# An antibody against a pyrroline-5-carboxylate reductase domain

An aspartate on a target loop, flanked in the starting model by antibody arginines, is our landmark today. It belongs to a pyrroline-5-carboxylate reductase catalytic N-terminal domain-containing protein from a Deltaproteobacteria bacterium.

Here is the target: MKLALIGGGNMGGALLKAFVKSGILPAQQTLLIEPDQQKREMLVQETHCRAKADLDDEISGVDAMLLAVKPQSASALMPQLKPFVAGDPLLISVMAGVSM

And here is the starting antibody Fv: VH: EVQLQESGPSLVKPSQTLSLTCSVTGDFNEFFRWSWIRKFPGNKLEYMGYIRLSGETSYHPSLKSRISITRDTSKNQYYLQLNSVTTEDTATYYCARSSGDYWGQGTSVTVSS VL: DIVLTQSPATLSVTPGDSVSLSCRASQSVSTYLHWYQQKSHESPRLLIKYASKSASGIPSRFSGSGSGTDFTLSINSVETEDFGMYFCQQTLSEISTFGGGTKLEIK

Here is the predicted structure of the unmutated complex.
Amino acid sequence: MKLALIGGGNMGGALLKAFVKSGILPAQQTLLIEPDQQKREMLVQETHCRAKADLDDEISGVDAMLLAVKPQSASALMPQLKPFVAGDPLLISVMAGVSM
Amino acid sequence: EVQLQESGPSLVKPSQTLSLTCSVTGDFNEFFRWSWIRKFPGNKLEYMGYIRLSGETSYHPSLKSRISITRDTSKNQYYLQLNSVTTEDTATYYCARSSGDYWGQGTSVTVSS
Amino acid sequence: DIVLTQSPATLSVTPGDSVSLSCRASQSVSTYLHWYQQKSHESPRLLIKYASKSASGIPSRFSGSGSGTDFTLSINSVETEDFGMYFCQQTLSEISTFGGGTKLEIK
Repeated sequence: MKLALIGGGNMGGALLKAFVKSGILPAQQTLLIEPDQQKREMLVQETHCRAKADLDDEISGVDAMLLAVKPQSASALMPQLKPFVAGDPLLISVMAGVSM
Repeated sequence: EVQLQESGPSLVKPSQTLSLTCSVTGDFNEFFRWSWIRKFPGNKLEYMGYIRLSGETSYHPSLKSRISITRDTSKNQYYLQLNSVTTEDTATYYCARSSGDYWGQGTSVTVSS
Repeated sequence: DIVLTQSPATLSVTPGDSVSLSCRASQSVSTYLHWYQQKSHESPRLLIKYASKSASGIPSRFSGSGSGTDFTLSINSVETEDFGMYFCQQTLSEISTFGGGTKLEIK
């Protein structure tokens, strides 16, 4: 399973570490998108997953996209993901305390 | 959909500072680079540099001493400042998302006495 | 710095012809090579991403191939709306570079 995780903040970072530690996701099949260089480098050192600062077509062909961003950001971002979803991936928004 | 629109002067005198604004309609967000690209007479394109919403920038090495890219997230705008211009800076200036998946319409700038 | 050399500089064709445009990189750019079309008084339009992937809304007569240093944009059965400038761009570098362009013109 190939996964793109969008947002390496407190929630996104914790999810990434948990998924890699538990073996649910191989680090080699997981791509982190995190604009903050310091957060990105720290998570790569801890998880050994691939990471990039920007969204681009490298996320095309993933099986799932996890959006670990604030709800308003997720709503604005979802339409911008449309050009990258050639394989019809599962889109999951991960928001604490928010009803979908 | 993202839309970009350049604005600024069309004529600048040598040694002055060229200042341009890019207004972004749609999602001006942290997951993309926000770029300036110019096209010289003779159809040569040059990627000038970018800014992220964090304020992080990167610039073409030949422009580093004279370029500044800034942004104002509350206005959905980012800016190009190019100091000490010469006639060689005459070009059409474009703002663009990332490496060029969306482009503004471009603004023609002439540097002339 | 990575230099992209496009050839030919000008290509004169009749509508209906099939053509190939070349872009060569001074060093490998893997598949980080993209193609743009620019018509007079318009902004560049992304045609092909990552050497061979069609951008959204691009007609199927445009296709791309290659990797490393040698890349080709193919236009099968050129239409009158296709005349204009074509540029390649590499994005392997943090600050990308463009080729010098190929002008596609009516014969």

Every structure and outcome you will hear about was computed from models of the interface, not measured. H: and L: mark the heavy and light chains, each numbered sequentially, and residues without a prefix are the target's. Our landmark is Asp54. Each step was compared with the best design so far, the reference.

## The acidic loop and the hydrophobic patch

Step one was L:Y32L, in CDR-L1, where the tyrosine only grazed Glu58. Predicted affinity decreased relative to the starting design, and the model could not place the antibody reliably. So faint a contact hardly explained this, though leucine may have been too nonpolar for these acidic surroundings.

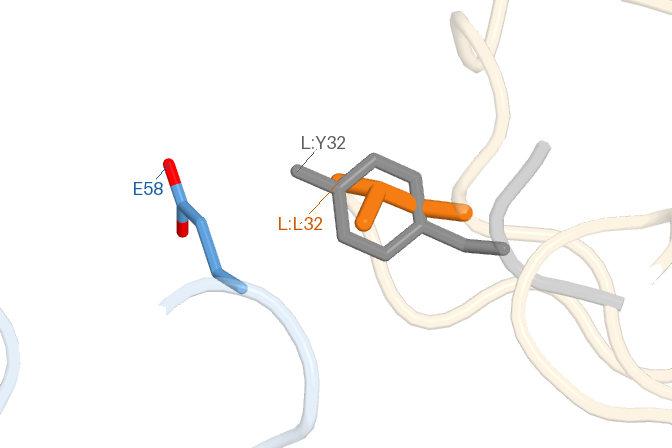
L:Y32L beside Glu58, with the old side chain gray, the new one orange and target residues blue. Each close-up shows one of several predicted models, with close polar atoms joined by dashes; a bond that most other predictions lack is treated as absent in the text.

Step two combined H:F31W, H:R33K and L:K53Y. In CDR-H1, H:Phe31 lay against a hydrophobic patch of Ile6, Gly7, Ile33, Pro35, Leu55, Val69 and Leu77, with a backbone hydrogen bond to Leu55, while H:Arg33 paired with Asp54. In CDR-L2, L:Lys53 brushed Asp57 and Ser60. The variant was predicted to bind more tightly and became the reference.

The antibody shifted. Tryptophan covered the patch except Leu55, lysine kept the salt bridge, and L:Tyr53 rested on Pro83. H:Phe32 moved onto Ala76 and Gln80, and L:Tyr32 hydrogen-bonded to the Asp57 backbone. No single mutation could take the credit.

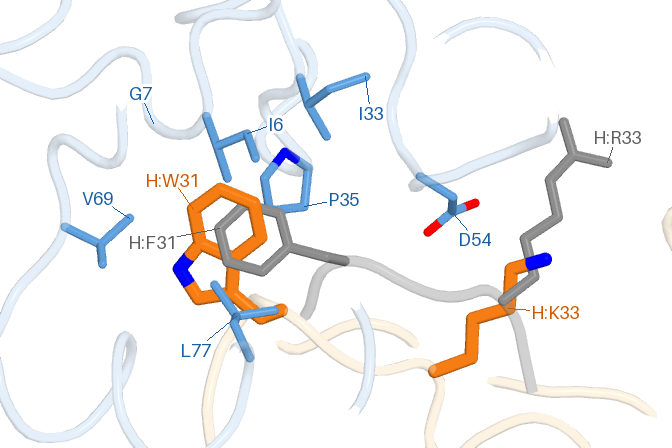
H:F31W and H:R33K with Ile6, Ile33, Pro35, Asp54, Val69 and Leu77.

Step three brought H:W31F, L:T31Y and L:Y53R. The tryptophan occupied the patch, the threonine skimmed Asp57, and the tyrosine lay on Pro83. Predicted binding was far worse than the reference's, with no dependable pose. Losing the ring against proline was one possible cause, but the three effects could not be separated.

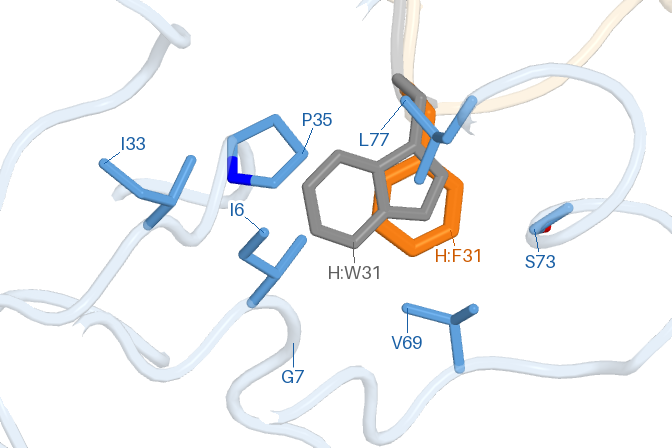
H:W31F laid onto the earlier pose, with Ile6, Ile33, Pro35, Val69 and Leu77.

## Around the target's aspartates

Step four, H:R52L, replaced the CDR-H2 arginine that formed a salt bridge with Asp54. Predicted affinity fell sharply, and no convincing complex emerged. Leucine cannot pair with a carboxylate, so that charge probably mattered even with H:Lys33 still available.

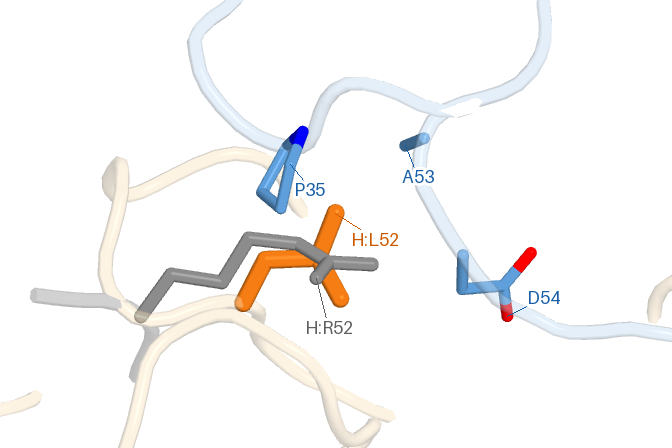
H:R52L near Pro35, Ala53 and Asp54.

Step five was L:Y32E, at the tyrosine that now leaned on Asp57 and hydrogen-bonded to its backbone. This variant was expected to bind about as well as the reference, which stayed. The glutamate sat near the like charge of Asp56, so the contacts left this tolerance unexplained.

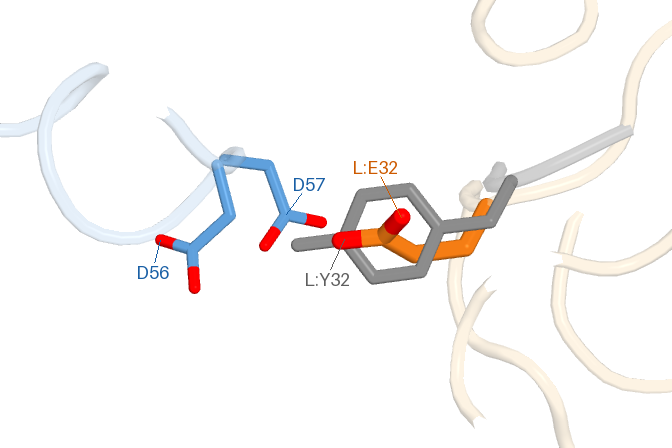
L:Y32E beside Asp56 and Asp57.

Step six, H:S54E, changed a CDR-H2 serine at the fringe of Asp36. Modelled binding was much worse than the reference's, and the pose became uncertain. A longer, negative side chain may have been repelled by that aspartate, or lacked room.

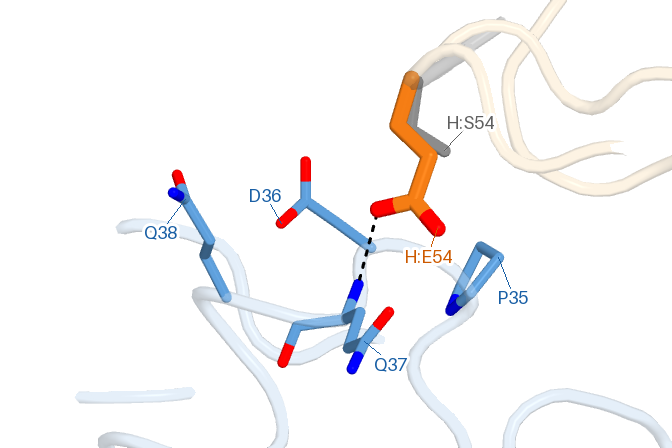
H:S54E near Pro35, Asp36, Gln37 and Gln38.

Step seven joined H:D27S, L:Y32G and L:Y53D. These residues had rested on Gln72, Asp57 and Pro83, respectively. Computed affinity dropped steeply, and the antibody found no reliable placement. Removing both aromatic rings plausibly cost useful surface, although no mutation could be blamed individually.

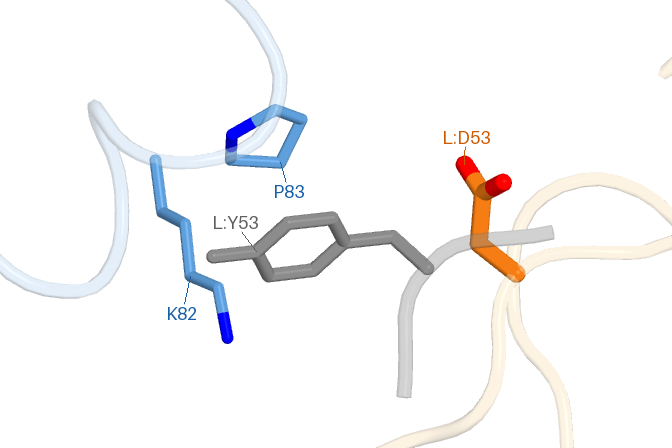
L:Y53D beside Lys82 and Pro83.

## The rim of the site

Step eight was H:N29D, at a CDR-H1 asparagine in marginal contact with Ser73 and Ala76. The variant was predicted to bind more tightly, and it took over as the reference. The aspartate settled against Ser73 and hydrogen-bonded to it. A carboxylate is a good acceptor for a serine hydroxyl, which likely explained the gain.

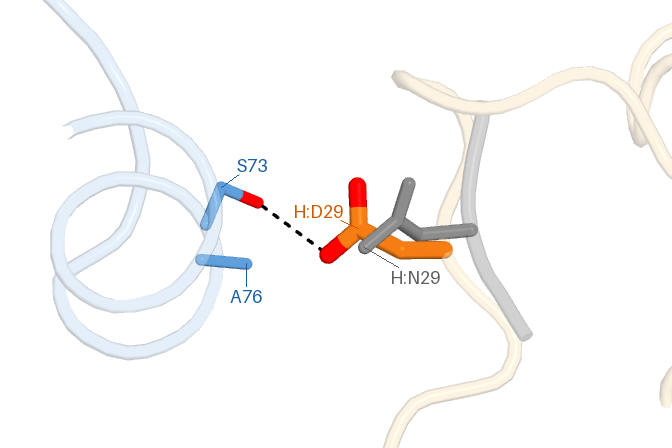
H:N29D beside Ser73 and Ala76.

Step nine introduced H:R52L, H:E56L and H:D101L. The arginine paired with Asp54, the glutamate grazed Pro35 and Gln37, and the aspartate, in CDR-H3, hydrogen-bonded to Gln80. Predicted binding was far poorer than the reference's, without a trustworthy pose. H:R52L had already been damaging alone, so this said little about its companions.

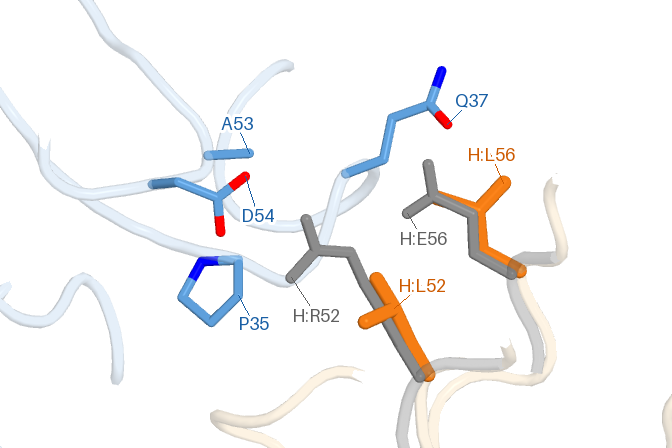
H:R52L and H:E56L laid onto the earlier pose, with Pro35, Gln37, Ala53 and Asp54.

Step ten combined H:F28L, L:T31K and L:L92K, none at a residue in steady contact with the target. Predicted affinity increased, and all three were carried forward. Only L:Lys31 engaged the target, lying against Asp57 and Phe84 and hydrogen-bonding to the Pro83 backbone. A long, positive side chain suits that acidic neighbourhood, but its share of the gain was never isolated.

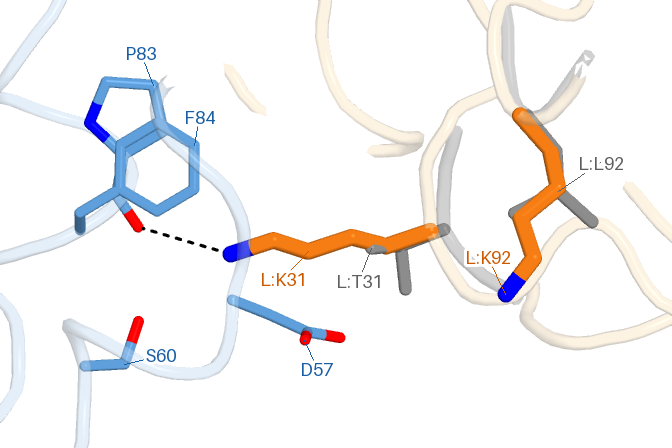
L:T31K and L:L92K, with Asp57, Ser60, Pro83 and Phe84.

Step eleven was L:Y32D. Here the tyrosine lay on Asp56 and hydrogen-bonded to the side chain and backbone of Asp57. The variant was expected to match the reference roughly, and was not adopted. Aspartate kept the backbone bond but sat close to the like charge of Asp56. L:Lys31 let go of Pro83 and Phe84 while L:Tyr53 reached Lys82, so gains and losses may have balanced.

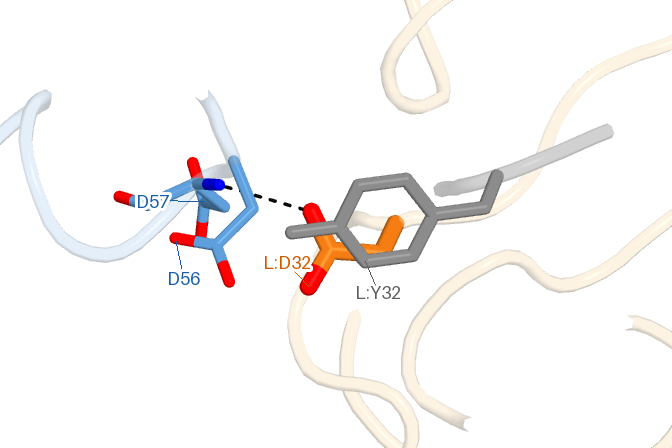
L:Y32D beside Asp56 and Asp57.

## The patch and its polar neighbours

Step twelve tried H:W31F alone, with the tryptophan still seated on the hydrophobic patch. Predicted binding was better than the reference's, and this became the new reference. Phenylalanine kept most of the patch, exchanging Ile33 for Ser73. Elsewhere, H:Asp101 hydrogen-bonded to Gln80 and L:Tyr32 to Asp56, while L:Tyr53 reached Lys82 and L:Lys31 left Pro83 and Phe84.

The smaller ring may have let the antibody seat more comfortably. In hindsight, step two probably gained from its other mutations and step three suffered from its light-chain ones, though the backgrounds differed.

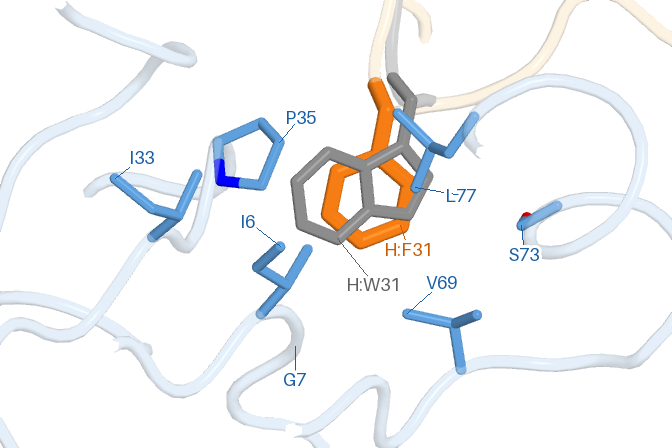
H:W31F with Ile6, Gly7, Ile33, Pro35, Val69, Ser73 and Leu77.

Step thirteen, H:F31D, changed that same ring on the patch. Predicted affinity decreased greatly. The antibody adopted a different pose, with the aspartate forming a salt bridge to Arg40. Burying a charge among hydrocarbon side chains is costly, which probably drove it from the patch.

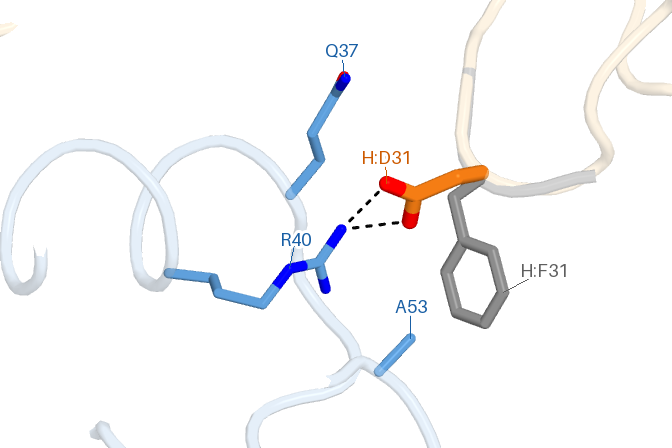
H:F31D with Gln37, Arg40 and Ala53, the old binder laid onto the new pose.

Step fourteen was H:D101E, at the aspartate hydrogen-bonded to Gln80. The variant was predicted to bind far less tightly than the reference. Yet glutamate kept that bond, so the contacts offered no explanation. Perhaps the extra methylene disturbed CDR-H3.

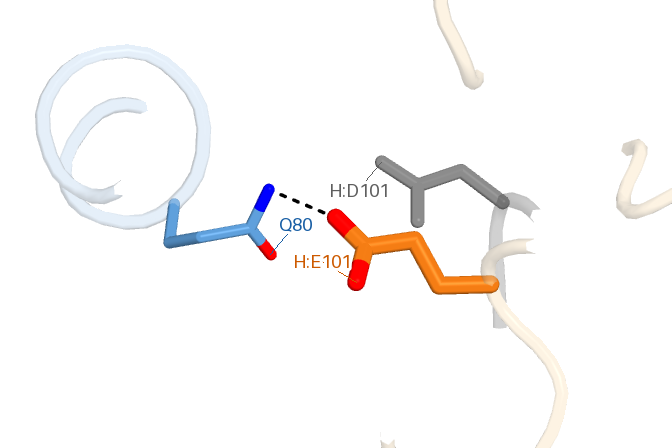
H:D101E beside Gln80.

Step fifteen, L:Y32N, replaced the tyrosine that hydrogen-bonded to Asp56 and the Asp57 backbone. Modelled binding was about on par with the reference, which was kept. Asparagine bonded to both backbone and side chain of Asp57, and L:Ser30 joined in, while L:Lys31 lost a salt bridge it had formed there. One polar network apparently substituted for another.

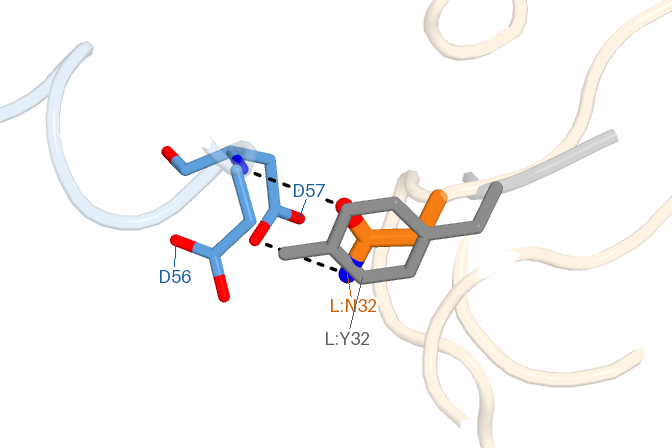
L:Y32N beside Asp56 and Asp57.

Step sixteen, L:Y32F, removed only the hydroxyl from that same hydrogen-bonding tyrosine. Predicted affinity decreased, so the reference stood. The ring still lay against Asp56 and Asp57 but could not hydrogen-bond, and the links from L:Lys31 to Asp57 and H:Asp101 to Gln80 disappeared. Taken with the other substitutions here, this suggested that polarity mattered more than the ring.

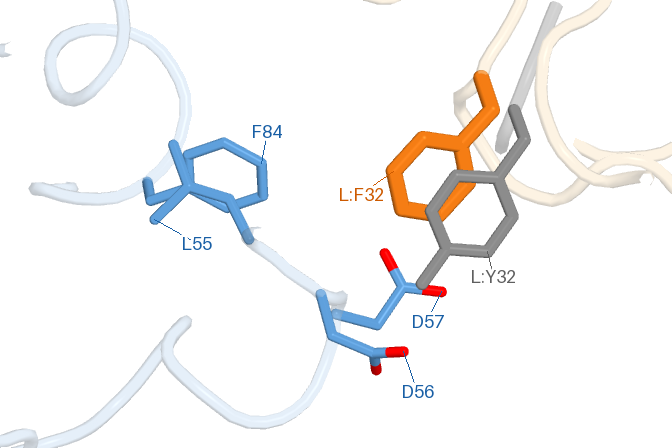
L:Y32F with Leu55, Asp56, Asp57 and Phe84.

## The whole interface

The best design came from step twelve. It carried H:F28L, H:N29D, H:R33K, L:T31K, L:K53Y and L:L92K, with the original H:Phe31 restored. Its interface was modelled with confidence, and it was predicted to bind far better than the start.

Here is its sequence: VH: EVQLQESGPSLVKPSQTLSLTCSVTGDLDEFFKWSWIRKFPGNKLEYMGYIRLSGETSYHPSLKSRISITRDTSKNQYYLQLNSVTTEDTATYYCARSSGDYWGQGTSVTVSS VL: DIVLTQSPATLSVTPGDSVSLSCRASQSVSKYLHWYQQKSHESPRLLIKYASYSASGIPSRFSGSGSGTDFTLSINSVETEDFGMYFCQQTKSEISTFGGGTKLEIK

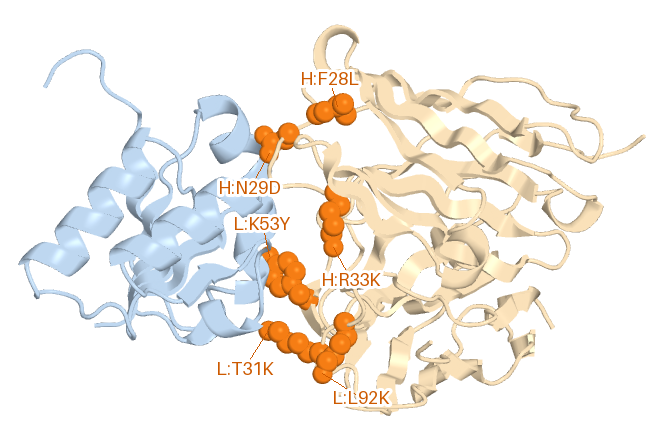
The final complex, with the target pale blue, the binder pale orange and side chains differing from the start as orange spheres.

So what did this target want? The predictions favored an aromatic ring at H:31 on the hydrophobic patch, phenylalanine over tryptophan. They favored positive charge facing Asp54, from H:Arg52 alongside H:Lys33, and short carboxylates at H:29 for Ser73 and H:101 for Gln80. At L:32 they favored a polar side chain beside Asp56 and Asp57, with tyrosine, asparagine, aspartate and glutamate all comparable. L:Lys31 by Asp57 and L:Tyr53 on Pro83 belonged to the favored design, though neither was tested alone.

The same predictions argued against a negative charge in the patch, leucine in place of H:Arg52, glutamate at H:54 or H:101, and a purely nonpolar side chain at L:32.